# Shaping a helical minibinder against a YjgF-family protein

A tyrosine, the only aromatic residue in the site, stood where a helix of the target gave way to a loop. Beside it lay an alanine and a valine, flanked by charged side chains, while a nearby loop offered leucine, proline and backbone groups for hydrogen bonding. This surface belonged to a putative translation initiation inhibitor of the YjgF family, from Congregibacter.

The target sequence: MYLKLFVFMTLACISLVSQSEELKPEYFSLRPEVEKAYGYIHAVKIGNDVKISGAVSMNDDGSPTAVGDIEQQMINVYADLQKVLEHYELGFSNVIVENVFTTDMAAFLEVSGDYRNKIYKGEFPTGSWLEVKGLALPEFMIEIELEAYSPH

The starting design, a 94-residue minibinder: SERRRDEEEAEYYRRYARMRRRLLIARFMEEGLSEEEAEALFSVPDLEEAERRVIARADPEAEPYLRVLFNMVKYVRQLVAAAEAAERRARRQQ

This is the structural model for those sequences.
């Protein structure tokens, strides 16, 4: 009797530990057809970690929008990032890393301060700001990549 | 110089167009086009008619994806046109 109970308790513990350690990636596509065409997925959640591909200012068909207007491109980028965060039941308060890639750093710095204050409400993430020669299409002036933490 | 800027602009657009064209040919071949058919999309006189013909023969579930691919072909053709315009400007500055 005690040996059968001990074996049962040991097997039950192994099963619980095995199940509790399984982490399944939860992928999300914001624009599935565009992402398939370019060969990426916009986001993945693995456990508490959320990795979000850089967003750029594009229409639903993947064509560039707000051409020549970095401020409007920035607004469109944050709107897309908000949709991704909301898919995982998160907000910008869950963002732990923000990386900004821009073709015009001076223009970005000029337009971003007030807007980013509204987004983060003074509680800014870690991150980097880089000026780059170009992005995936010549009309893109800004790309923003996030990492977020999900407490769930 | 203005000529050098125009030459750099043309190469910039042609580089993007070249890489995107290669990607799109592969994507169309995955959807059942021959390489020759996919290559022709970048020069056909009536891209909208080519789109209709490809979609009509495709799996209906592929239509939204194929429309995205054709929009990307249109964009690549516009990049080539922009490169050609920059090249013409550079030649006038000799």

Nothing here was measured: the structures were computed, and every effect on binding was a judgment drawn from a modelled interface.

Two binder helices met the site. Along helix 1, Y12, Y13 and Y16 lay against the target's L135–P138 loop, R20 and L23 touched that tyrosine, Y38, and R27 and E31 reached the target's K36–A37 stretch. Along helix 4, P64, Y65, V68, L69 and M72 covered the target helix from E33 to Y38, while Y75 reached across to the loops.

A script chose the mutations. Each mutant was built from, and compared with, the best design so far, which we'll call the template.

## 1. Y65->Q

We begin on helix 4 with Y65->Q, for which predicted affinity decreased. The tyrosine had rested against target E33, K36 and A37. Glutamine kept the first two and added a hydrogen bond to the E33 backbone, but it lost A37. The new bond apparently could not replace the broad surface of a ring, and the starting design remained the template.

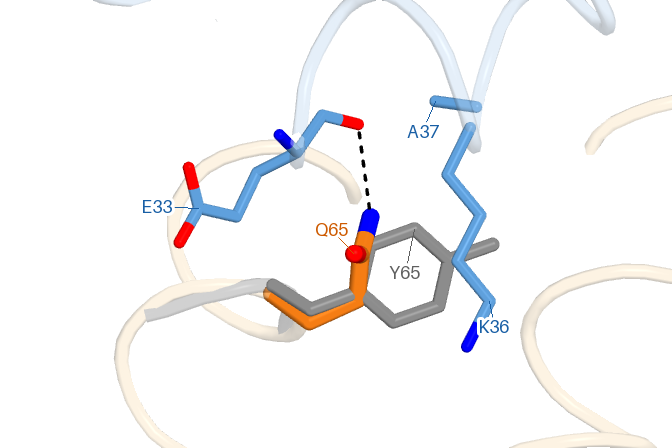
Y65->Q beside target E33, K36 and A37, with the old side chain in gray, the new one in orange and target residues in blue. Each close-up shows one of several predicted models, with close polar atoms joined by dashes; the description keeps to bonds found in a majority of the models.

## 2. L23->I, R27->F and Y75->H

Together, L23->I, R27->F and Y75->H were expected to reduce affinity. I23 lost touch with target Y38. F27 still met target A37, but could not make arginine's hydrogen bonds to the K36 and A37 backbone, whereas H75 preserved the tyrosine's contacts. Elsewhere, binder R20, L69 and M72 lost their links to target A136, A37 and V34, respectively. The helix 1 mutations looked the likelier causes, though neither was tested alone.

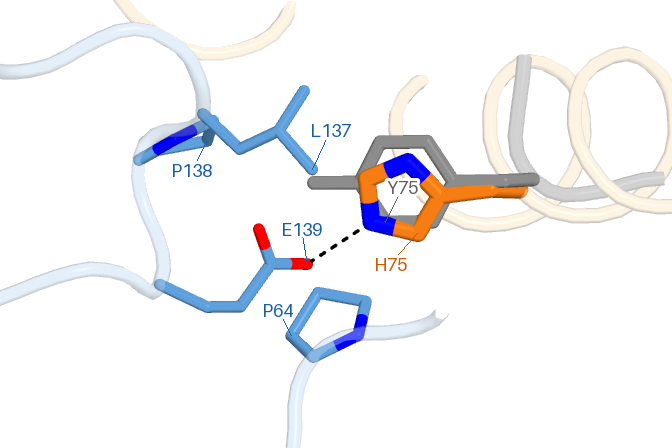
Y75->H among target P64, L137, P138 and E139.

## 3. Y65->I, N71->D and Y75->S

With Y65->I, N71->D and Y75->S, all on helix 4, predicted affinity decreased sharply. The binder could not be placed reliably, so we have only the old contacts to reason from. Two rings were gone, including that of Y75, which had lain against target P64, L137 and E139 and hydrogen-bonded to the last. D71 may also have brought an unwelcome negative charge near target D61.

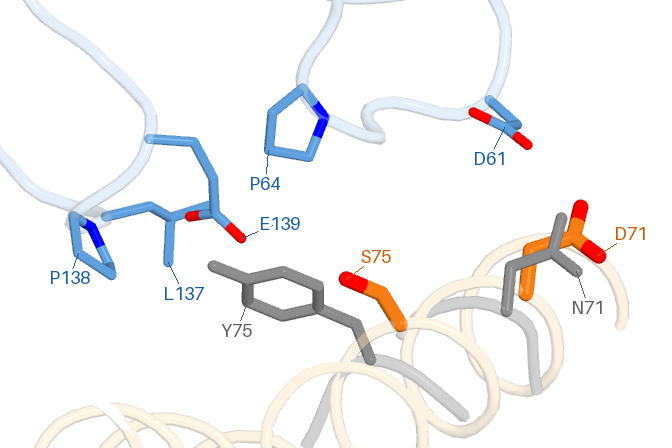
Y75->S and N71->D with target D61, P64, L137, P138 and E139.

## 4. L69->D

The single mutation L69->D was expected to reduce affinity greatly. This helix 4 leucine had touched just one target residue, A37, yet without it no convincing complex emerged. An alanine methyl group offers a carboxylate nothing in exchange for its lost water, so either the new charge or the missing hydrocarbon could have been responsible.

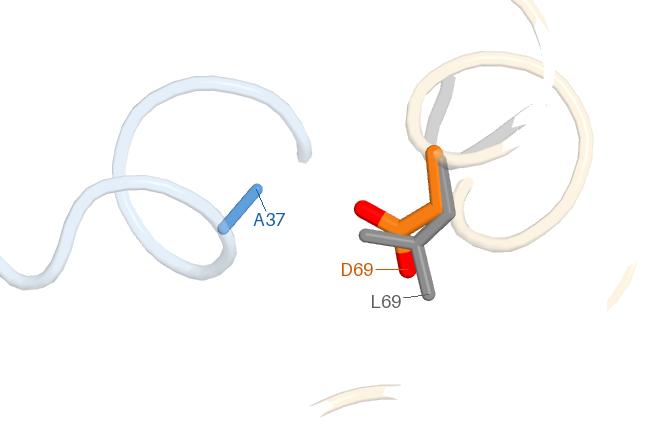
L69->D laid onto the template's pose, next to target A37.

## 5. E31->W, Y65->D and N71->H

Next came E31->W, Y65->D and N71->H, and a large decrease in predicted affinity. The binding geometry became uncertain. Tryptophan could not reproduce the salt bridge from binder E31 to target K36, and aspartate at 65 replaced a ring with an acid where target E33 might repel it. Position 71 had only grazed target D61, and its share in the loss could not be separated.

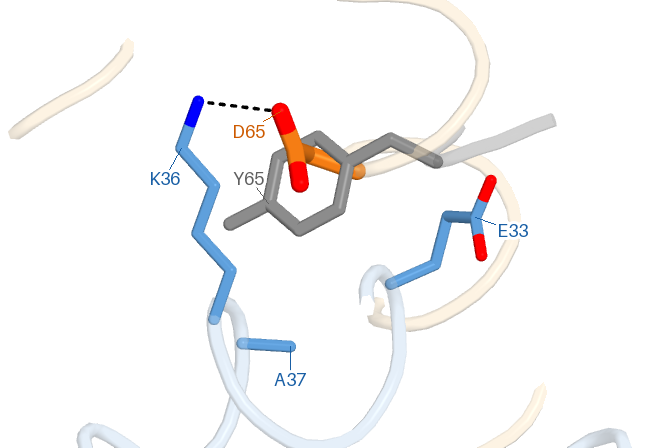
Y65->D alongside target E33, K36 and A37.

## 6. L69->E

Back at position 69, L69->E decreased predicted affinity steeply. Glutamate reaches one carbon farther than aspartate, but the extra length did not restore a dependable pose. It still offered a charged tip where leucine had given target A37 a nonpolar surface, presumably the same mismatch as before.

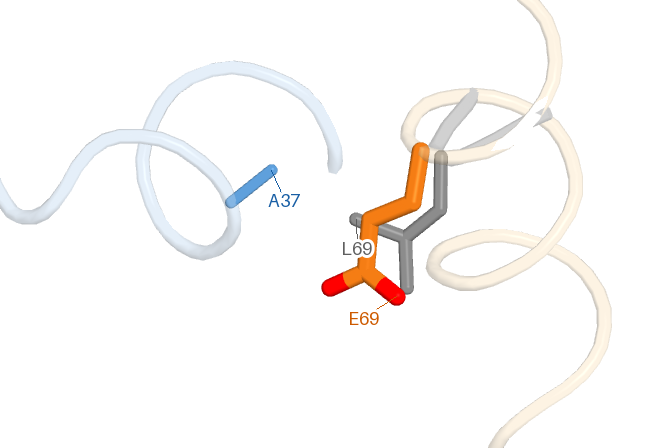
L69->E and target A37.

## 7. L69->A

What about L69->A? It too was expected to reduce affinity severely, and it left the binder without a trustworthy placement. Alanine is uncharged and suits a helix well, so charge alone could not explain all three results at this position. The common thread seemed to be the loss of leucine's nonpolar bulk, which may have covered target A37, supported the binder's own fold, or both.

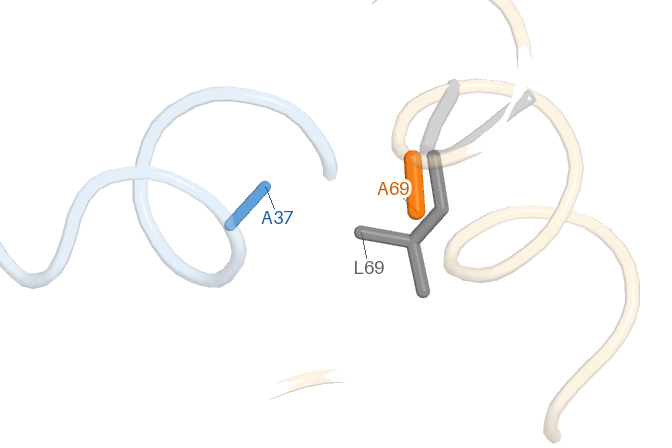
L69->A with target A37.

## 8. Y12->Q, Y16->I and R27->H

On helix 1, Y12->Q, Y16->I and R27->H decreased predicted affinity. Q12 let go of target P138. I16 touched only that proline, where tyrosine had spanned L135 through P138 and hydrogen-bonded to the L135 backbone. H27 kept the bond to the target's A37 backbone but not the one to K36. Binder L23, L69 and M72 also lost contacts, suggesting that the three mutations together had loosened both helices' hold.

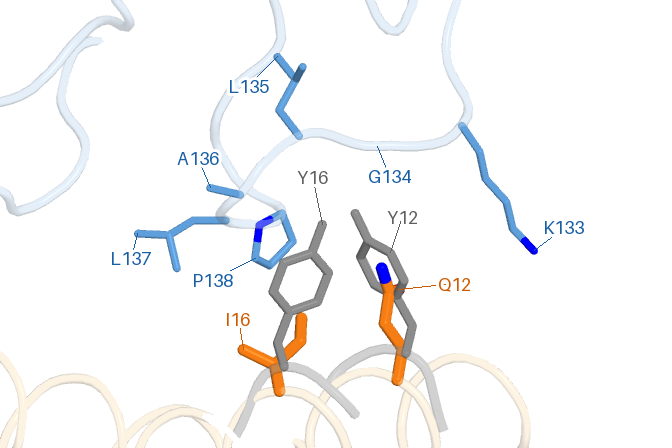
Y16->I and Y12->Q against target K133 through P138.

## 9. Y16->M

Y16->M left predicted affinity essentially unchanged. Methionine touched only target L137, giving up the L135 backbone bond and the other loop contacts, and binder R20 no longer leaned on target Y38. The contacts did not explain why this cost so little, although a flexible nonpolar chain may have settled well against the leucine. The template kept Y16.

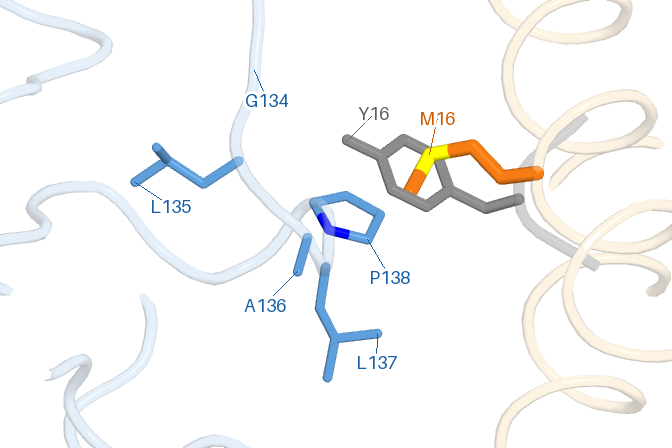
Y16->M beside the target loop from G134 to P138.

## 10. R27->Q, Y65->M and V68->N

The combination R27->Q, Y65->M and V68->N was expected to reduce affinity substantially. No well-defined complex was found. All three positions had faced the target helix: R27 bonded to its backbone, Y65 lay along it, and V68 sat against E33 and V34. A shorter donor, a missing ring and a polar amide in place of valine could each have weakened that fit.

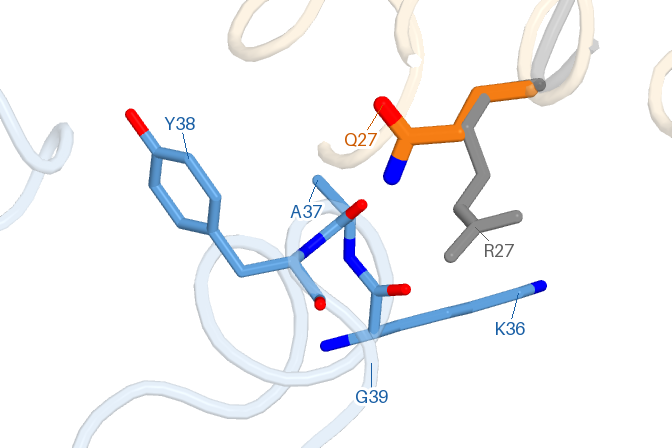
R27->Q superimposed on the template's pose, with target K36, A37, Y38 and G39.

## 11. R20->Q

With R20->Q, on helix 1, predicted affinity increased. Arginine had rested on target Y38 and hydrogen-bonded to the A136 backbone. Glutamine kept that backbone bond, formed another to Y38 and nestled against target L137, although binder M72 lost contact with target V34.

Notice that one side chain now made hydrogen bonds to both the target's helix and its loop. A compact amide, able to donate and accept, probably suited this junction better than a long, charged arginine. This mutant became the template.

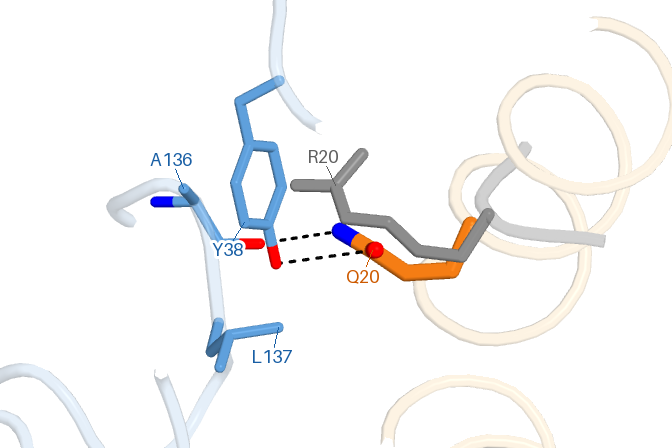
R20->Q among target Y38, A136 and L137.

## 12. Y65->W, V68->I and M72->I

Adding Y65->W, V68->I and M72->I to the new template decreased predicted affinity drastically. The original trio had covered target E33, V34, K36, A37 and Y38. All the replacements were hydrophobic, yet the binder's position became unreliable. Shape may therefore have mattered, since two side chains grew and a flexible methionine gave way to a branched residue.

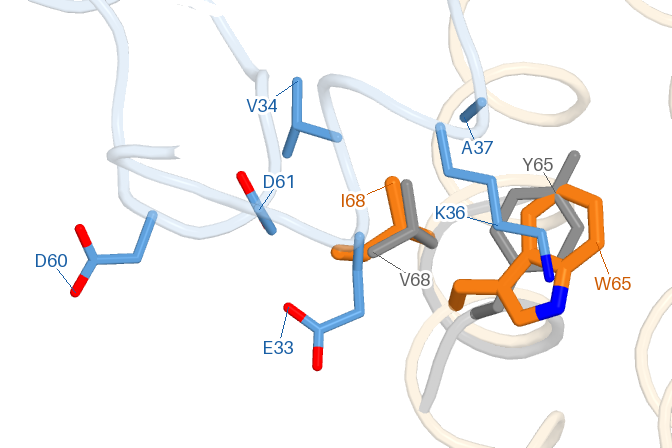
V68->I and Y65->W with target E33, V34, K36, A37, D60 and D61.

## 13. Y12->F, Y65->I and L79->P

For Y12->F, Y65->I and L79->P, the expectation was a major reduction in affinity, and no credible pose accompanied it. F12 retained the ring that had met target P138, while I65 removed the one lying along the target helix. Binder L79 had scarcely brushed P138, but proline lacks a backbone amide hydrogen and could have distorted helix 4 itself.

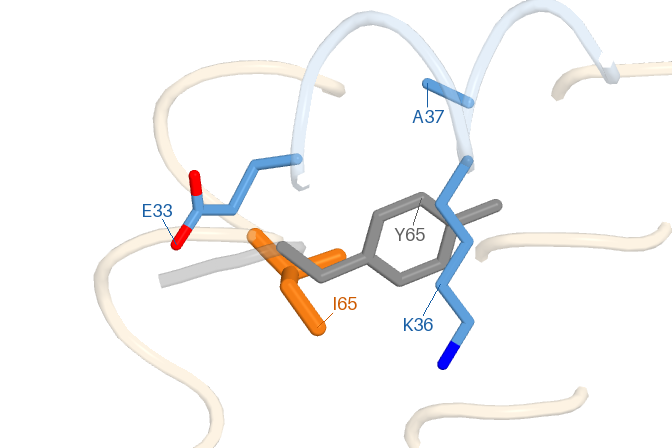
Y65->I near target E33, K36 and A37.

## 14. Y13->I, Y65->I and Y75->K

Replacing three tyrosines through Y13->I, Y65->I and Y75->K greatly decreased predicted affinity. The modelled complex was too uncertain to read. The rings had served different patches, with Y13 on target P138, Y65 on the target helix, and Y75 on target P64, L137 and E139. Losing them together plausibly stripped packing from across the interface.

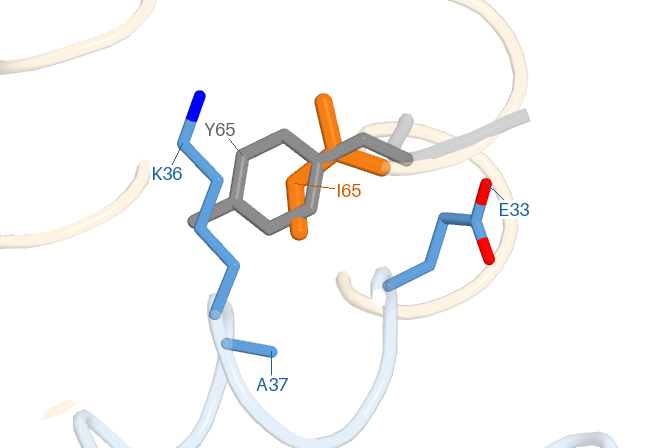
Y65->I shown with target E33, K36 and A37.

## 15. E7->L, Y12->M and I25->V

The helix 1 mutations E7->L, Y12->M and I25->V were expected to enhance affinity. Methionine took over the tyrosine's contact with target P138, while positions 7 and 25 had no lasting contact with the target before or after.

The contacts thus offered no clear explanation. Methionine may have fitted the proline ring more comfortably, or the other mutations may have adjusted the binder's helix, but none could be credited alone. All three joined Q20 in the template.

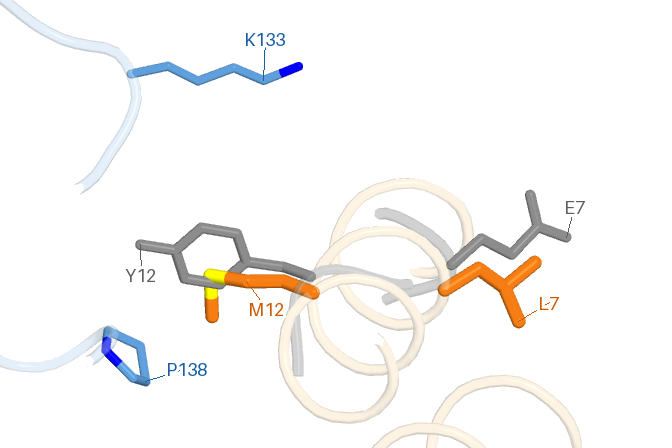
Y12->M and E7->L with target K133 and P138.

## 16. E31->D, M72->F and Y75->F

After E31->D, M72->F and Y75->F, predicted affinity decreased by a wide margin. Binder E31 had by now only skimmed target K36, and D31 made no stable contact. F72 kept target A37 and Y38 and added G62. F75, lacking the hydroxyl, lost the hydrogen bond to target E139 and traded P64, L137 and E139 for G62 and S63.

On helix 1, Q20 switched its hydrogen bond from target Y38 to the A136 backbone, and R27 stopped resting on target A37. These mutations seemed to have shifted how the whole binder sat.

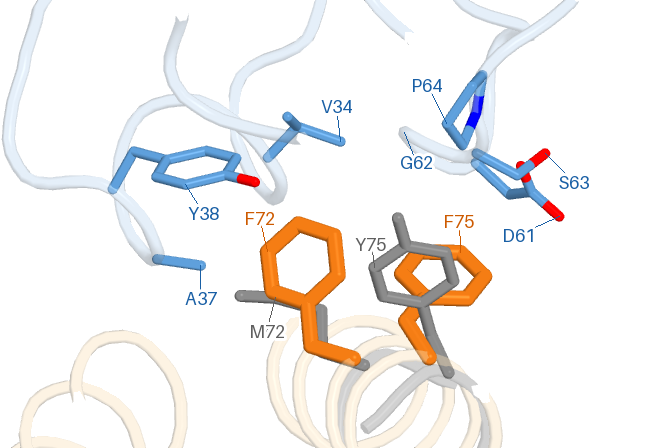
Y75->F and M72->F with target V34, A37, Y38 and D61 through P64.

## 17. Y16->W

Y16->W was expected to reduce affinity strongly. Tryptophan still covered target A136, L137 and P138, but its hydrogen bond went to the backbone of A136 rather than L135. Recall that methionine had given up the L135 bond at little cost in an earlier template. That loss was therefore an unlikely explanation, and the larger, rigid indole may simply have sat awkwardly against the loop.

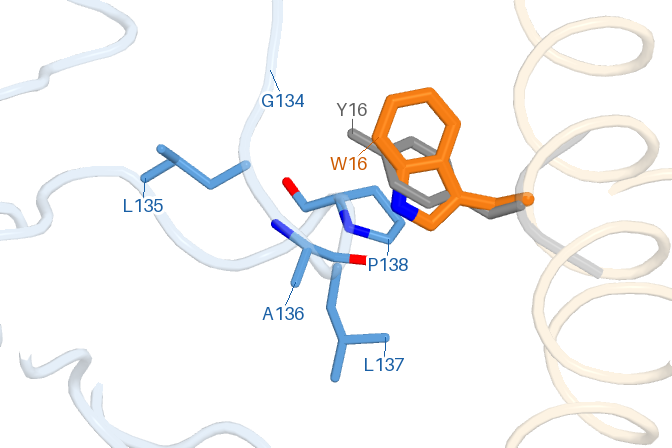
Y16->W against target G134 through P138.

## 18. Q20->H, N71->K and Q93->S

With Q20->H, N71->K and Q93->S, predicted affinity held about level. Histidine kept the hydrogen bond to target Y38 and the L137 contact, while also leaning on Y38 and bonding to the A136 backbone. K71 reached target D61, and S93, like the glutamine before it, made no persistent contact. Histidine appeared able to play glutamine's role, but the added contacts brought no net gain and the template stood.

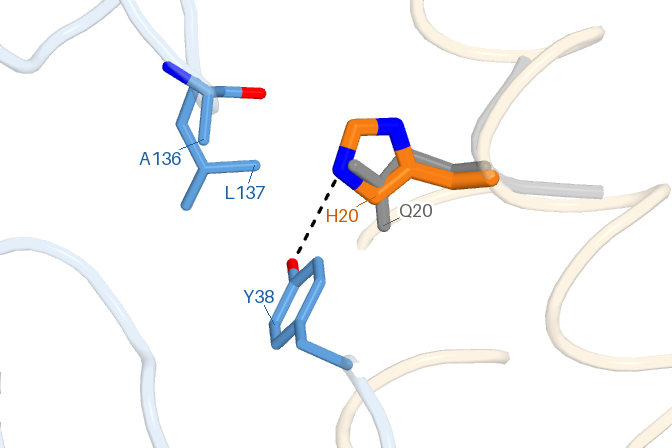
Q20->H among target Y38, A136 and L137.

## What this target wanted

The best design was mutant 15, carrying E7->L, Y12->M, R20->Q and I25->V. Its interface was modelled with confidence, and its predicted affinity was far higher than that of the start.

Its sequence: SERRRDLEEAEMYRRYARMQRRLLVARFMEEGLSEEEAEALFSVPDLEEAERRVIARADPEAEPYLRVLFNMVKYVRQLVAAAEAAERRARRQQ

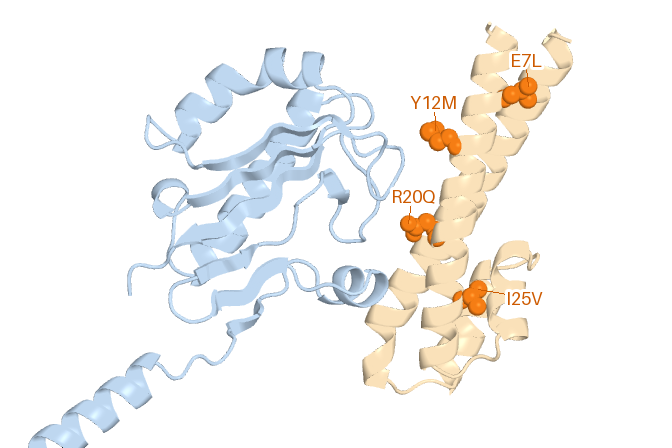
The final complex, with the target in pale blue, the binder in pale orange and side chains differing from the start as orange spheres.

On binder helix 1, the predictions favored a compact polar residue at 20 that could hydrogen-bond to target Y38 and touch L137: glutamine, or possibly histidine. Against the target's L135–P138 loop they favored M12, Y13 and Y16, with methionine tolerated at 16 and tryptophan strongly disfavored. L23 supplied a nonpolar contact with target Y38, and R27 a long donor for the A37 backbone.

On helix 4, the clearest preference was for leucine at 69, opposite target A37, where both acids and alanine fared very poorly. Binder P64, Y65, V68 and M72 completed the cover over the target helix, and Y75 paired ring packing with a hydrogen bond to target E139. Every mutant that replaced Y65 lost predicted affinity, though only glutamine was tested alone, and the evidence for 68, 72 and 75 came entirely from combinations.

Overall, the predictions favored keeping that nonpolar and aromatic face intact, avoiding acids on it and probably proline within its helix, and placing a modest hydrogen-bonding side chain where the target's tyrosine met the loop.